Mutating a nanobody against a Pseudomonas winged helix-turn-helix protein

The target is a winged helix-turn-helix domain-containing protein from Pseudomonas, possibly a single domain of it.

Target sequence: MSIPDFQSVMRPVLEAVRDGVAIPLGALRECIADVFQLTEDERKERLPSGHQTVINNRVGWSRTYLNKAGLLTIPNKGMVQITDRGRHALASGLARICCGLAQAVSRIC

Starting nanobody, numbered sequentially along the chain: QVQLQESGGGLVQAGGSLRLSCAASGSISIIEGMGWYRQAPGKQREFVAISLGEMTMYAGSVKGRFTISRDNAKNTVYLQMNSLEPEDTAVYYCNVDDEDGEYWGQGTQVTVSA

Here is the predicted structure of the unmutated complex.
Amino acid sequence: MSIPDFQSVMRPVLEAVRDGVAIPLGALRECIADVFQLTEDERKERLPSGHQTVINNRVGWSRTYLNKAGLLTIPNKGMVQITDRGRHALASGLARICCGLAQAVSRIC
Amino acid sequence: QVQLQESGGGLVQAGGSLRLSCAASGSISIIEGMGWYRQAPGKQREFVAISLGEMTMYAGSVKGRFTISRDNAKNTVYLQMNSLEPEDTAVYYCNVDDEDGEYWGQGTQVTVSA
């Protein structure tokens, strides 16, 4: 598997939290890496800056984007939880959660 | 503990320019996004601009007039506001997203006189 872009991780991120249980960002990151079956080398690949791994960066961006779009909430420091809107986005059956769905209620996209 | 310090607000005539700055300091994990919101008296806080990863986004009402930029080495976001209009009068709030959640500044007043 190649390392997915942040658009490709958005639906898997929502699916990982679809039951409504709040989970830590670190647990979400491991879950997404497992979903894409990343190798040890892919999990360790770092951004050019060296500050963060590519996969952790993309999951973090996806979490933040989905939060700004109203599909996730951050109920406590470092936590992620799905909203009712996030559940509706999953039910729409889109293979990829994109700016078009979020735009009606979000100022992002 | 993350602290946000906004600066650059003030009074300006219509058609003028201001540059807002917001520096994040303290115990900062990796910053994912930095942006600006505003709130006029009697109105709800509204989105202005955000820098999230490699993306920038603007509210329609400021697109073409405002430019967001950031200096990741200084954990600082800027908002260059040109062609200011009286409708831009508001308290401008810095918003920062890191791995732990989001943070808000105390706000800086921008007043645009006719």
């Amino acid at each position: 598997m190649s390392i997915p872009d942040f658009q490709s991780v958005m639906r898997p991120v929502l699916e990982a939290v679809r039951d409504g249980v709040a989970i830590p960002l670190g647990a979400l990151r491991e879950c997404i890496a497992d979903v894409f079956q990343l190798t040890e080398d892919e999990r360790k690949e770092r951004l050019p800056s060296g500050h963060q791994t590519v996969i952790n960066n993309r999951v973090g961006w996806s979490r933040t984007y989905l939060n700004k779009a109203g599909l996730l909430t951050i109920p406590n420091k470092g936590m992620v939880q799905i909203t009712d809107r996030g559940r509706h986005a999953l039910a729409s059956g889109l293979a990829r959660i994109c700016c078009g769905l979020a735009q009606a209620v979000s100022r992002i996209c | 503990q993350v602290q946000l310090q906004e600066s650059g607000g003030g009074l300006v005539q219509a058609g003028g320019s201001l540059r807002l700055s917001c520096a994040a300091s303290g115990s900062i994990s990796i910053i994912e996004g930095m942006g600006w919101y505003r709130q006029a008296p009697g109105k709800q806080r509204e989105f202005v601009a955000i820098s999230l990863g490699e993306m920038t986004m603007y509210a329609g009402s400021v697109k073409g007039r405002f430019t967001i930029s950031r200096d990741n080495a200084k954990n600082t976001v800027y908002l260059q506001m040109n062609s200011l209009e009286p409708e831009d009068t508001a308290v401008y709030y810095c918003n920062v997203d890191d791995e732990d959640g989001e943070y808000w500044g105390q706000g800086t007043q921008v007043t645009v006189s006719a």

Nothing here is measured: all structures and all effects on binding are computational predictions.

The first variant carries Gly53Ile in the nanobody's CDR2, where the glycine only grazes target Trp61. It ranks worse than the starting design, which remains the parent sequence. The model cannot place the variant reliably on the target. A branched side chain may crowd this spot or restrict a loop that relies on glycine's flexibility.

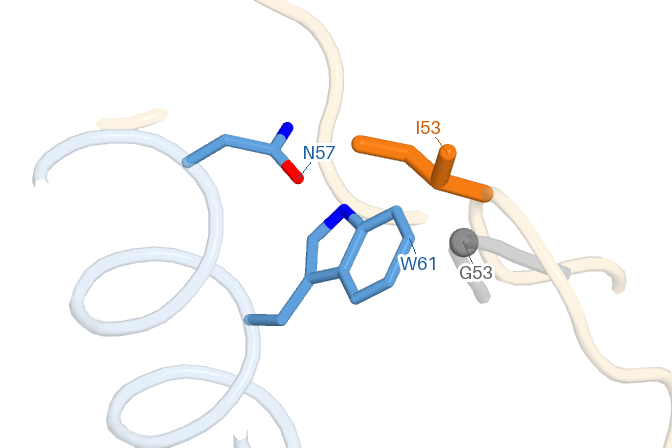
Gly53Ile overlaid on the parent pose near target Asn57 and Trp61, with the old side chain in gray, the new one in orange and target residues in blue. Each close-up shows one of several predicted models, with close polar atoms joined by dashes; the discussion ignores those that don't recur across predictions.

Next is Glu32Met + Glu54Ser + Asn95Ala + Asp100Ser. In CDR1, Glu32 lies against target Gly60, forms a salt bridge with Arg63 and hydrogen-bonds to Thr64, while Glu54 in CDR2 brushes target Trp61. In CDR3, Asn95 hydrogen-bonds to target Lys68, and Asp100 rests on target Lys77 and pairs backbone to backbone with Gly78. The combination underperforms in silico and is dropped. Its pose is uncertain, and although lost polar contacts are a plausible cause, no single mutation can be blamed.

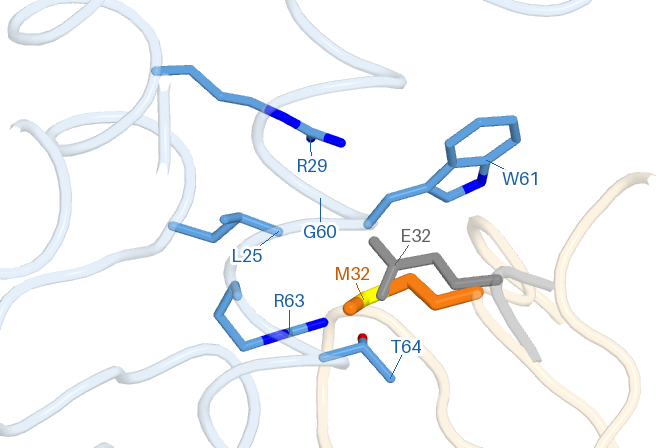
Glu32Met overlaid on the parent pose among target Arg29, Gly60, Trp61, Arg63 and Thr64.

Met57His changes a CDR2 residue that has only marginal contact with target Ile108. This mutation is predicted to improve binding and enters the parent sequence. His57 settles against target Leu101, and nanobody Ile50 gains contact with target Val105. The compact ring probably fits this nonpolar helical surface better than flexible methionine does.

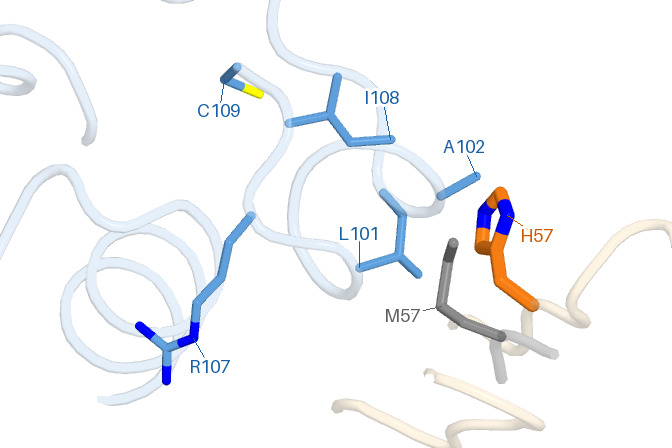
Met57His with target Leu101, Ala102, Arg107, Ile108 and Cys109.

Ile50Leu + Leu52Asn + Asn95Leu + Gly101Thr spans CDR2 and CDR3. Ile50 contacts target Lys68, Leu101 and Val105, and Leu52 sits against target Thr64 and Tyr65. Asn95 holds its hydrogen bond to target Lys68, and nanobody Gly101 skims target Ile74. The variant ranks far worse and is set aside. No dependable binding geometry emerges, perhaps because hydrophobic packing and a hydrogen bond are disturbed together.

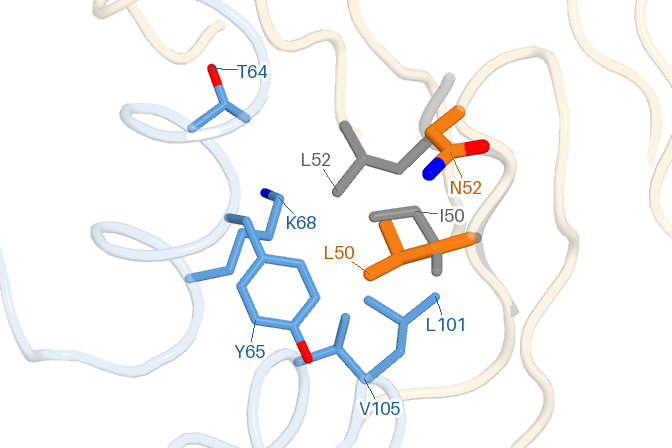
Leu52Asn and Ile50Leu overlaid on the parent pose near target Thr64, Tyr65, Lys68, Leu101 and Val105.

Leu52Val shortens the CDR2 side chain that covers target Thr64 and Tyr65. It is computed to be unfavorable, so leucine stays. Val52 touches target Trp61 instead, and nanobody Glu32 picks up a salt bridge to target Arg29. However, nanobody Phe47 and Ile50 lose target Val105, and nanobody Met55 loses target Leu101. The shorter residue seems to shift the binder away from the nonpolar patch.

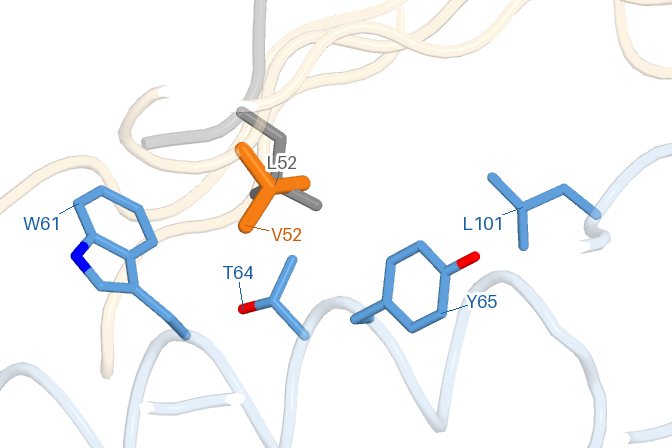
Leu52Val with target Trp61, Thr64, Tyr65 and Leu101.

Ile50Val removes one carbon from the CDR2 residue contacting target Lys68, Leu101 and Val105. The model predicts that this impairs binding severely, and the parent sequence is unchanged. The complex has no trustworthy pose. So large an effect from so small a change suggests that this site depends on isoleucine's particular size and shape.

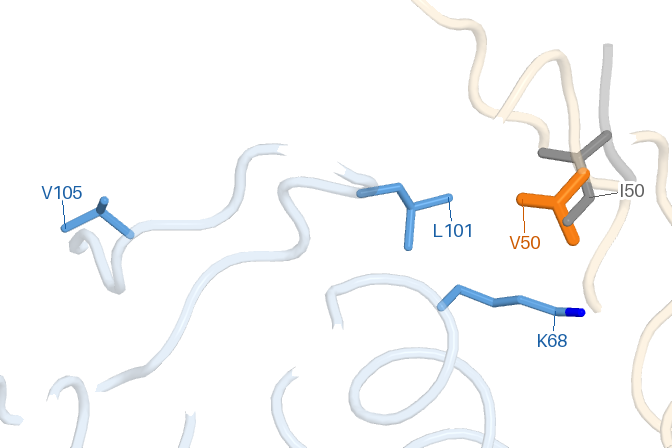
Ile50Val with target Lys68, Leu101 and Val105.

Asp98Glu lengthens a CDR3 residue whose backbone hydrogen-bonds to target Arg63. Its rank is far worse, and it is not kept. The model finds no convincing placement. The contacts do not explain this, since glutamate preserves both the charge and the backbone atoms.

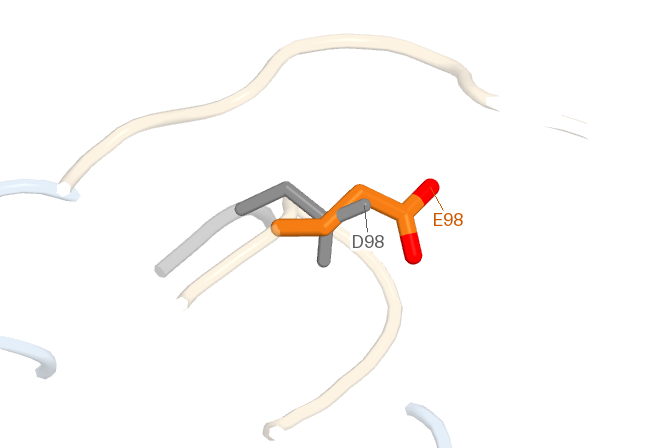
Asp98Glu, with no target residue close enough to be drawn.

Glu32Asn makes a CDR1 residue shorter and neutral. The glutamate lies against target Gly60 and Trp61, with a salt bridge to Arg63 and a hydrogen bond to Thr64. This variant outperforms the parent sequence in silico and replaces it. Asn32 keeps only the Trp61 contact, but nanobody Leu52 now reaches target Trp61 and Leu101, and nanobody Glu102 hydrogen-bonds to target Asn67. Nanobody Ile30, Met55 and Asp98 lose their contacts with target Gln52, Phe6 and Arg63, respectively. The smaller amide may let the neighboring loops seat better, outweighing the lost salt bridge.

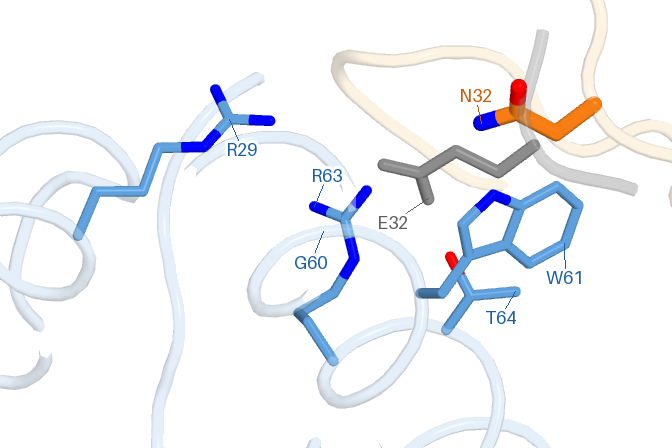
Glu32Asn with target Arg29, Gly60, Trp61, Arg63 and Thr64.

Asn32Lys + Ile50Met + Leu52Glu + Glu102Trp touches all three CDRs. Asn32 rests on target Trp61, Ile50 on target Lys68, Leu101 and Val105, and Leu52 on target Trp61, Thr64, Tyr65 and Leu101. Glu102 has a hydrogen bond to target Asn67 and a salt bridge to Lys68. The set is computed to be strongly unfavorable and is discarded. Its docking is unresolved. Putting a charge into nonpolar packing and removing the salt bridge could each contribute.

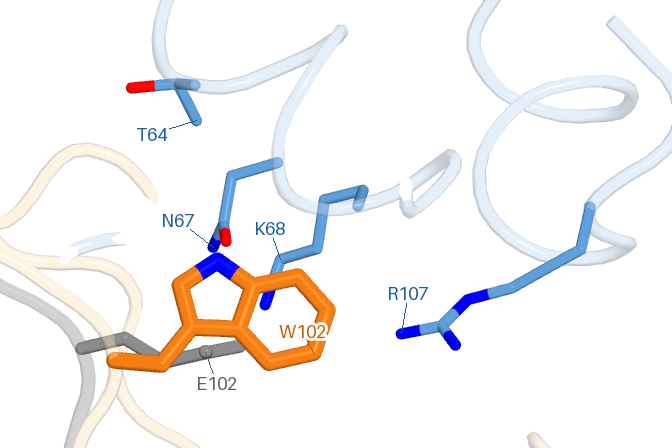
Glu102Trp overlaid on the parent pose near target Thr64, Asn67, Lys68 and Arg107.

In Ile28Leu + Ser29Thr + Glu99Asn + Asp100Ile, the two CDR1 positions have no persistent target contact. In CDR3, Glu99 forms a salt bridge with target Arg29, a hydrogen bond to Gln52 and a backbone hydrogen bond to Arg63. Asp100 contacts target Lys77 and the Gly78 backbone. The variant ranks better and becomes the parent sequence.

Nanobody Leu28 and Thr29 still make no steady contact. Asn99 gives up the salt bridge, keeps both hydrogen bonds, adds one to the target Asn57 backbone and lies against Gly60. Ile100 moves onto target Leu25. Elsewhere, nanobody Asn32 gains hydrogen bonds to target Trp61 and Thr64, and Ile30 regains target Gln52, while Leu52 loses target Thr64 and Asp97 loses its salt bridge to target Lys68. An amide can donate to a backbone carbonyl, and isoleucine suits a leucine partner, so the CDR3 pair plausibly helps, though no mutation is isolated.

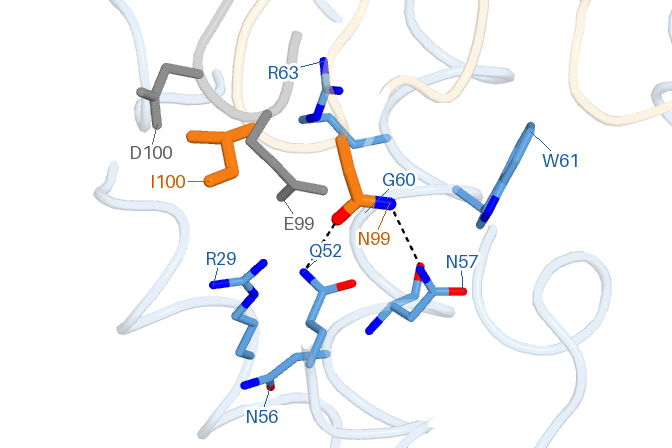
Glu99Asn and Asp100Ile with target Arg29, Gln52, Asn57, Gly60 and Arg63.

Glu102His replaces the CDR3 acid that engages target Asn67 and Lys68. A large impairment of binding is predicted, and glutamate is retained. The variant's position on the target is undetermined. A mostly neutral histidine is probably unable to stand in for the carboxylate beside that lysine.

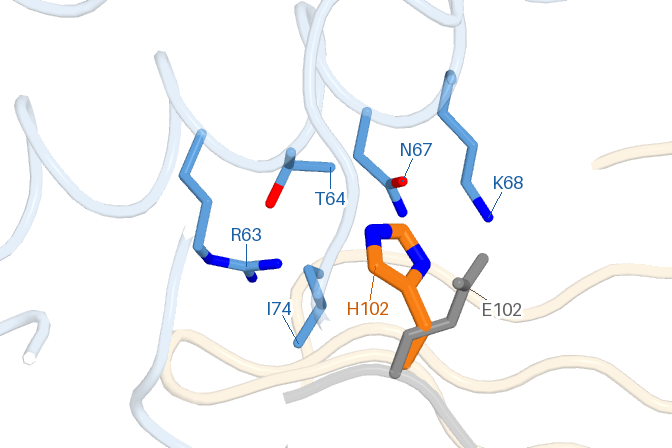
Glu102His overlaid on the parent pose near target Asn67, Lys68 and Ile74.

Asn32Glu + Asp97Arg + Asn99Glu + Ile100Tyr alters CDR1 and CDR3. Asn32 hydrogen-bonds to target Trp61 and Thr64, and Asp97 engages target Arg63 by a salt bridge and Thr64 by a hydrogen bond. Asn99 contacts target Gln52, Asn57, Gly60 and Arg63, and Ile100 touches target Leu25. In silico the variant underperforms by a wide margin and is abandoned. No reliable complex is modelled. Arginine at 97 may repel target Arg63, and Glu32 reverses an earlier gain, but their effects cannot be separated from the rest.

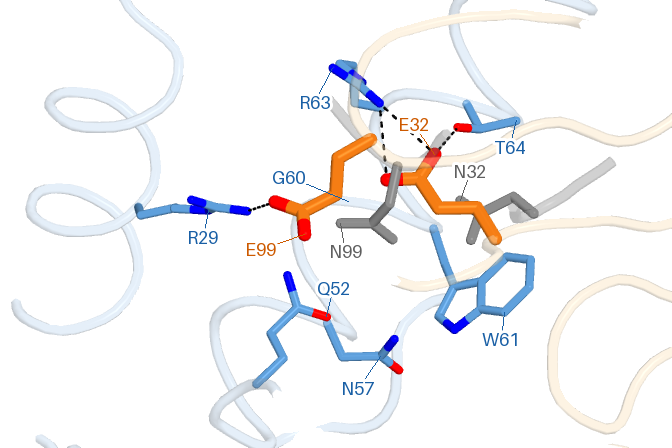
Asn99Glu and Asn32Glu with target Arg29, Gln52, Asn57, Trp61, Arg63 and Thr64.

Ile30Val + Leu52Phe + Gly101Arg + Glu102Arg follows. Ile30 in CDR1 leans on target His51 and Gln52, and Leu52 on target Trp61, Tyr65 and Leu101. Nanobody Gly101 lightly brushes target Arg63 and Lys77, and Glu102 pairs with target Asn67 and Lys68. The result is computed to be highly unfavorable, leaving the parent sequence in place. The pose is again uncertain. Adding arginines beside a positively charged surface is one likely cause, although the other mutations may also matter.

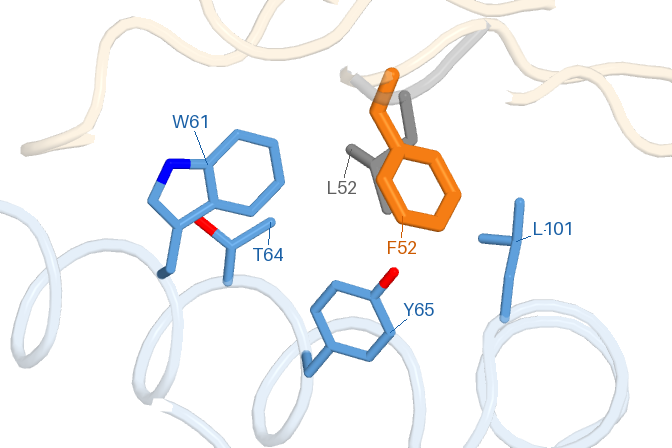
Leu52Phe overlaid on the parent pose near target Trp61, Thr64, Tyr65 and Leu101.

In Ser27Gln + Ile50Tyr + Gly53Asp + Asn99Asp, Ser27 of CDR1 starts without a steady partner. Ile50 contacts target Lys68, Leu101 and Val105, Gly53 grazes target Trp61, and Asn99 contacts target Gln52, Asn57, Gly60 and Arg63. This combination ranks far worse and is not carried forward.

Gln27 just reaches target Lys77, Asp53 lies against target Trp61, and Tyr50 keeps only target Lys68. Asp99 forms a salt bridge with target Arg29 but loses Asn57 and Gly60. Nanobody Asp97 regains its salt bridge to target Lys68 and Asp98 its backbone bond to target Arg63, while Asn32 loses its hydrogen bond to target Trp61. The added charge pairs apparently cannot offset the lost packing and hydrogen bonds.

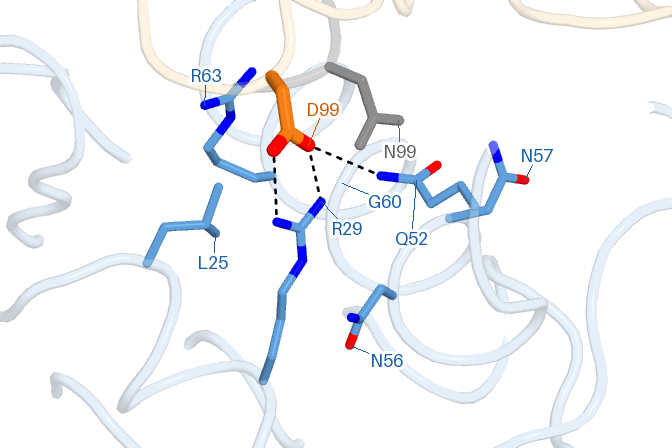
Asn99Asp with target Arg29, Gln52, Asn57, Gly60 and Arg63.

Ile50Phe puts an aromatic ring where isoleucine meets target Lys68, Leu101 and Val105. It is predicted to impair binding, so isoleucine stays. Like tyrosine, Phe50 retains only Lys68, although nanobody Thr29 gains target His51 and Glu102 gains target Ile74. With valine also unfavorable, the site appears to select for shape as well as hydrophobicity.

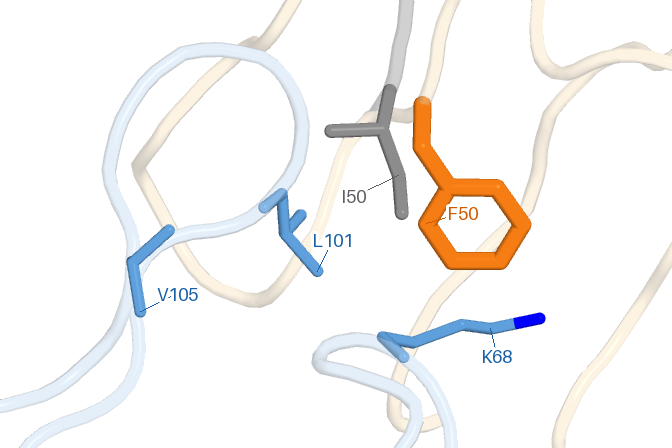
Ile50Phe with target Lys68, Leu101 and Val105.

Asn95Asp adds a negative charge to the CDR3 residue that hydrogen-bonds to target Lys68. The variant underperforms badly in silico and is rejected. Asp95 does form a salt bridge with Lys68, but nanobody Ile30 loses target His51 and Gln52, and Asn99 loses the target Asn57 backbone. With nanobody Glu102 already paired to that lysine in the parent sequence, another acid may pull the binder out of alignment.

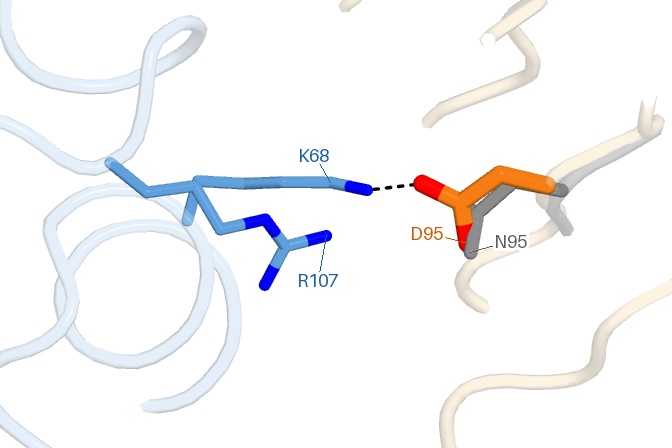
Asn95Asp with target Lys68 and Arg107.

The best design carries Ile28Leu + Ser29Thr + Glu32Asn + Met57His + Glu99Asn + Asp100Ile. It ranks far better than the starting nanobody, and its interface is predicted with confidence.

Final sequence: QVQLQESGGGLVQAGGSLRLSCAASGSLTIINGMGWYRQAPGKQREFVAISLGEMTHYAGSVKGRFTISRDNAKNTVYLQMNSLEPEDTAVYYCNVDDNIGEYWGQGTQVTVSA

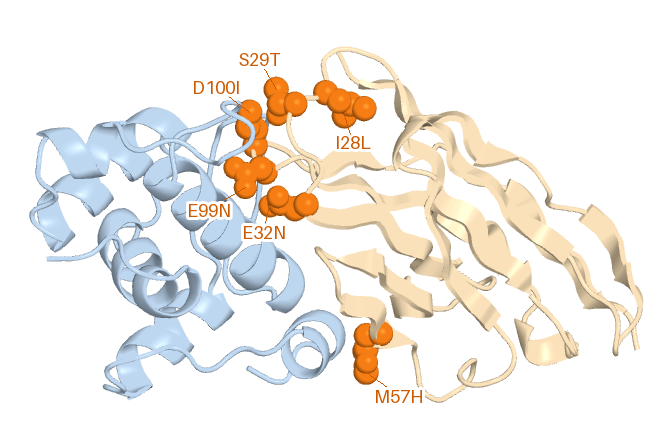
The final complex, with the target in pale blue, the nanobody in pale orange and side chains that differ from the start as orange spheres.

The predictions favor closely fitted packing from CDR2. Nanobody Ile50 covers target Lys68, Leu101 and Val105, Leu52 covers target Trp61, Tyr65 and Leu101, and His57 covers target Leu101, Ala102 and Val105, supported by nanobody Phe47 and Met55. Toward the edges, nanobody Ile30 meets target His51 and Gln52, Ile100 meets target Leu25, and Tyr103 meets target Lys77.

Among polar contacts, they favor neutral amides at nanobody position 32 for target Trp61 and Thr64, at 95 for target Lys68, and at 99 for target Gln52 and the Asn57 backbone. Acids fit at nanobody position 102, facing target Lys68 and Asn67, and at 97, facing target Arg63, though 97 is never varied alone. The predictions argue against resizing nanobody Ile50, shortening Leu52, adding bulk at Gly53, lengthening Asp98 or removing the charge of Glu102. They also discourage adding an acid simply because a target lysine or arginine is near, since a new salt bridge can come at the expense of the surrounding fit.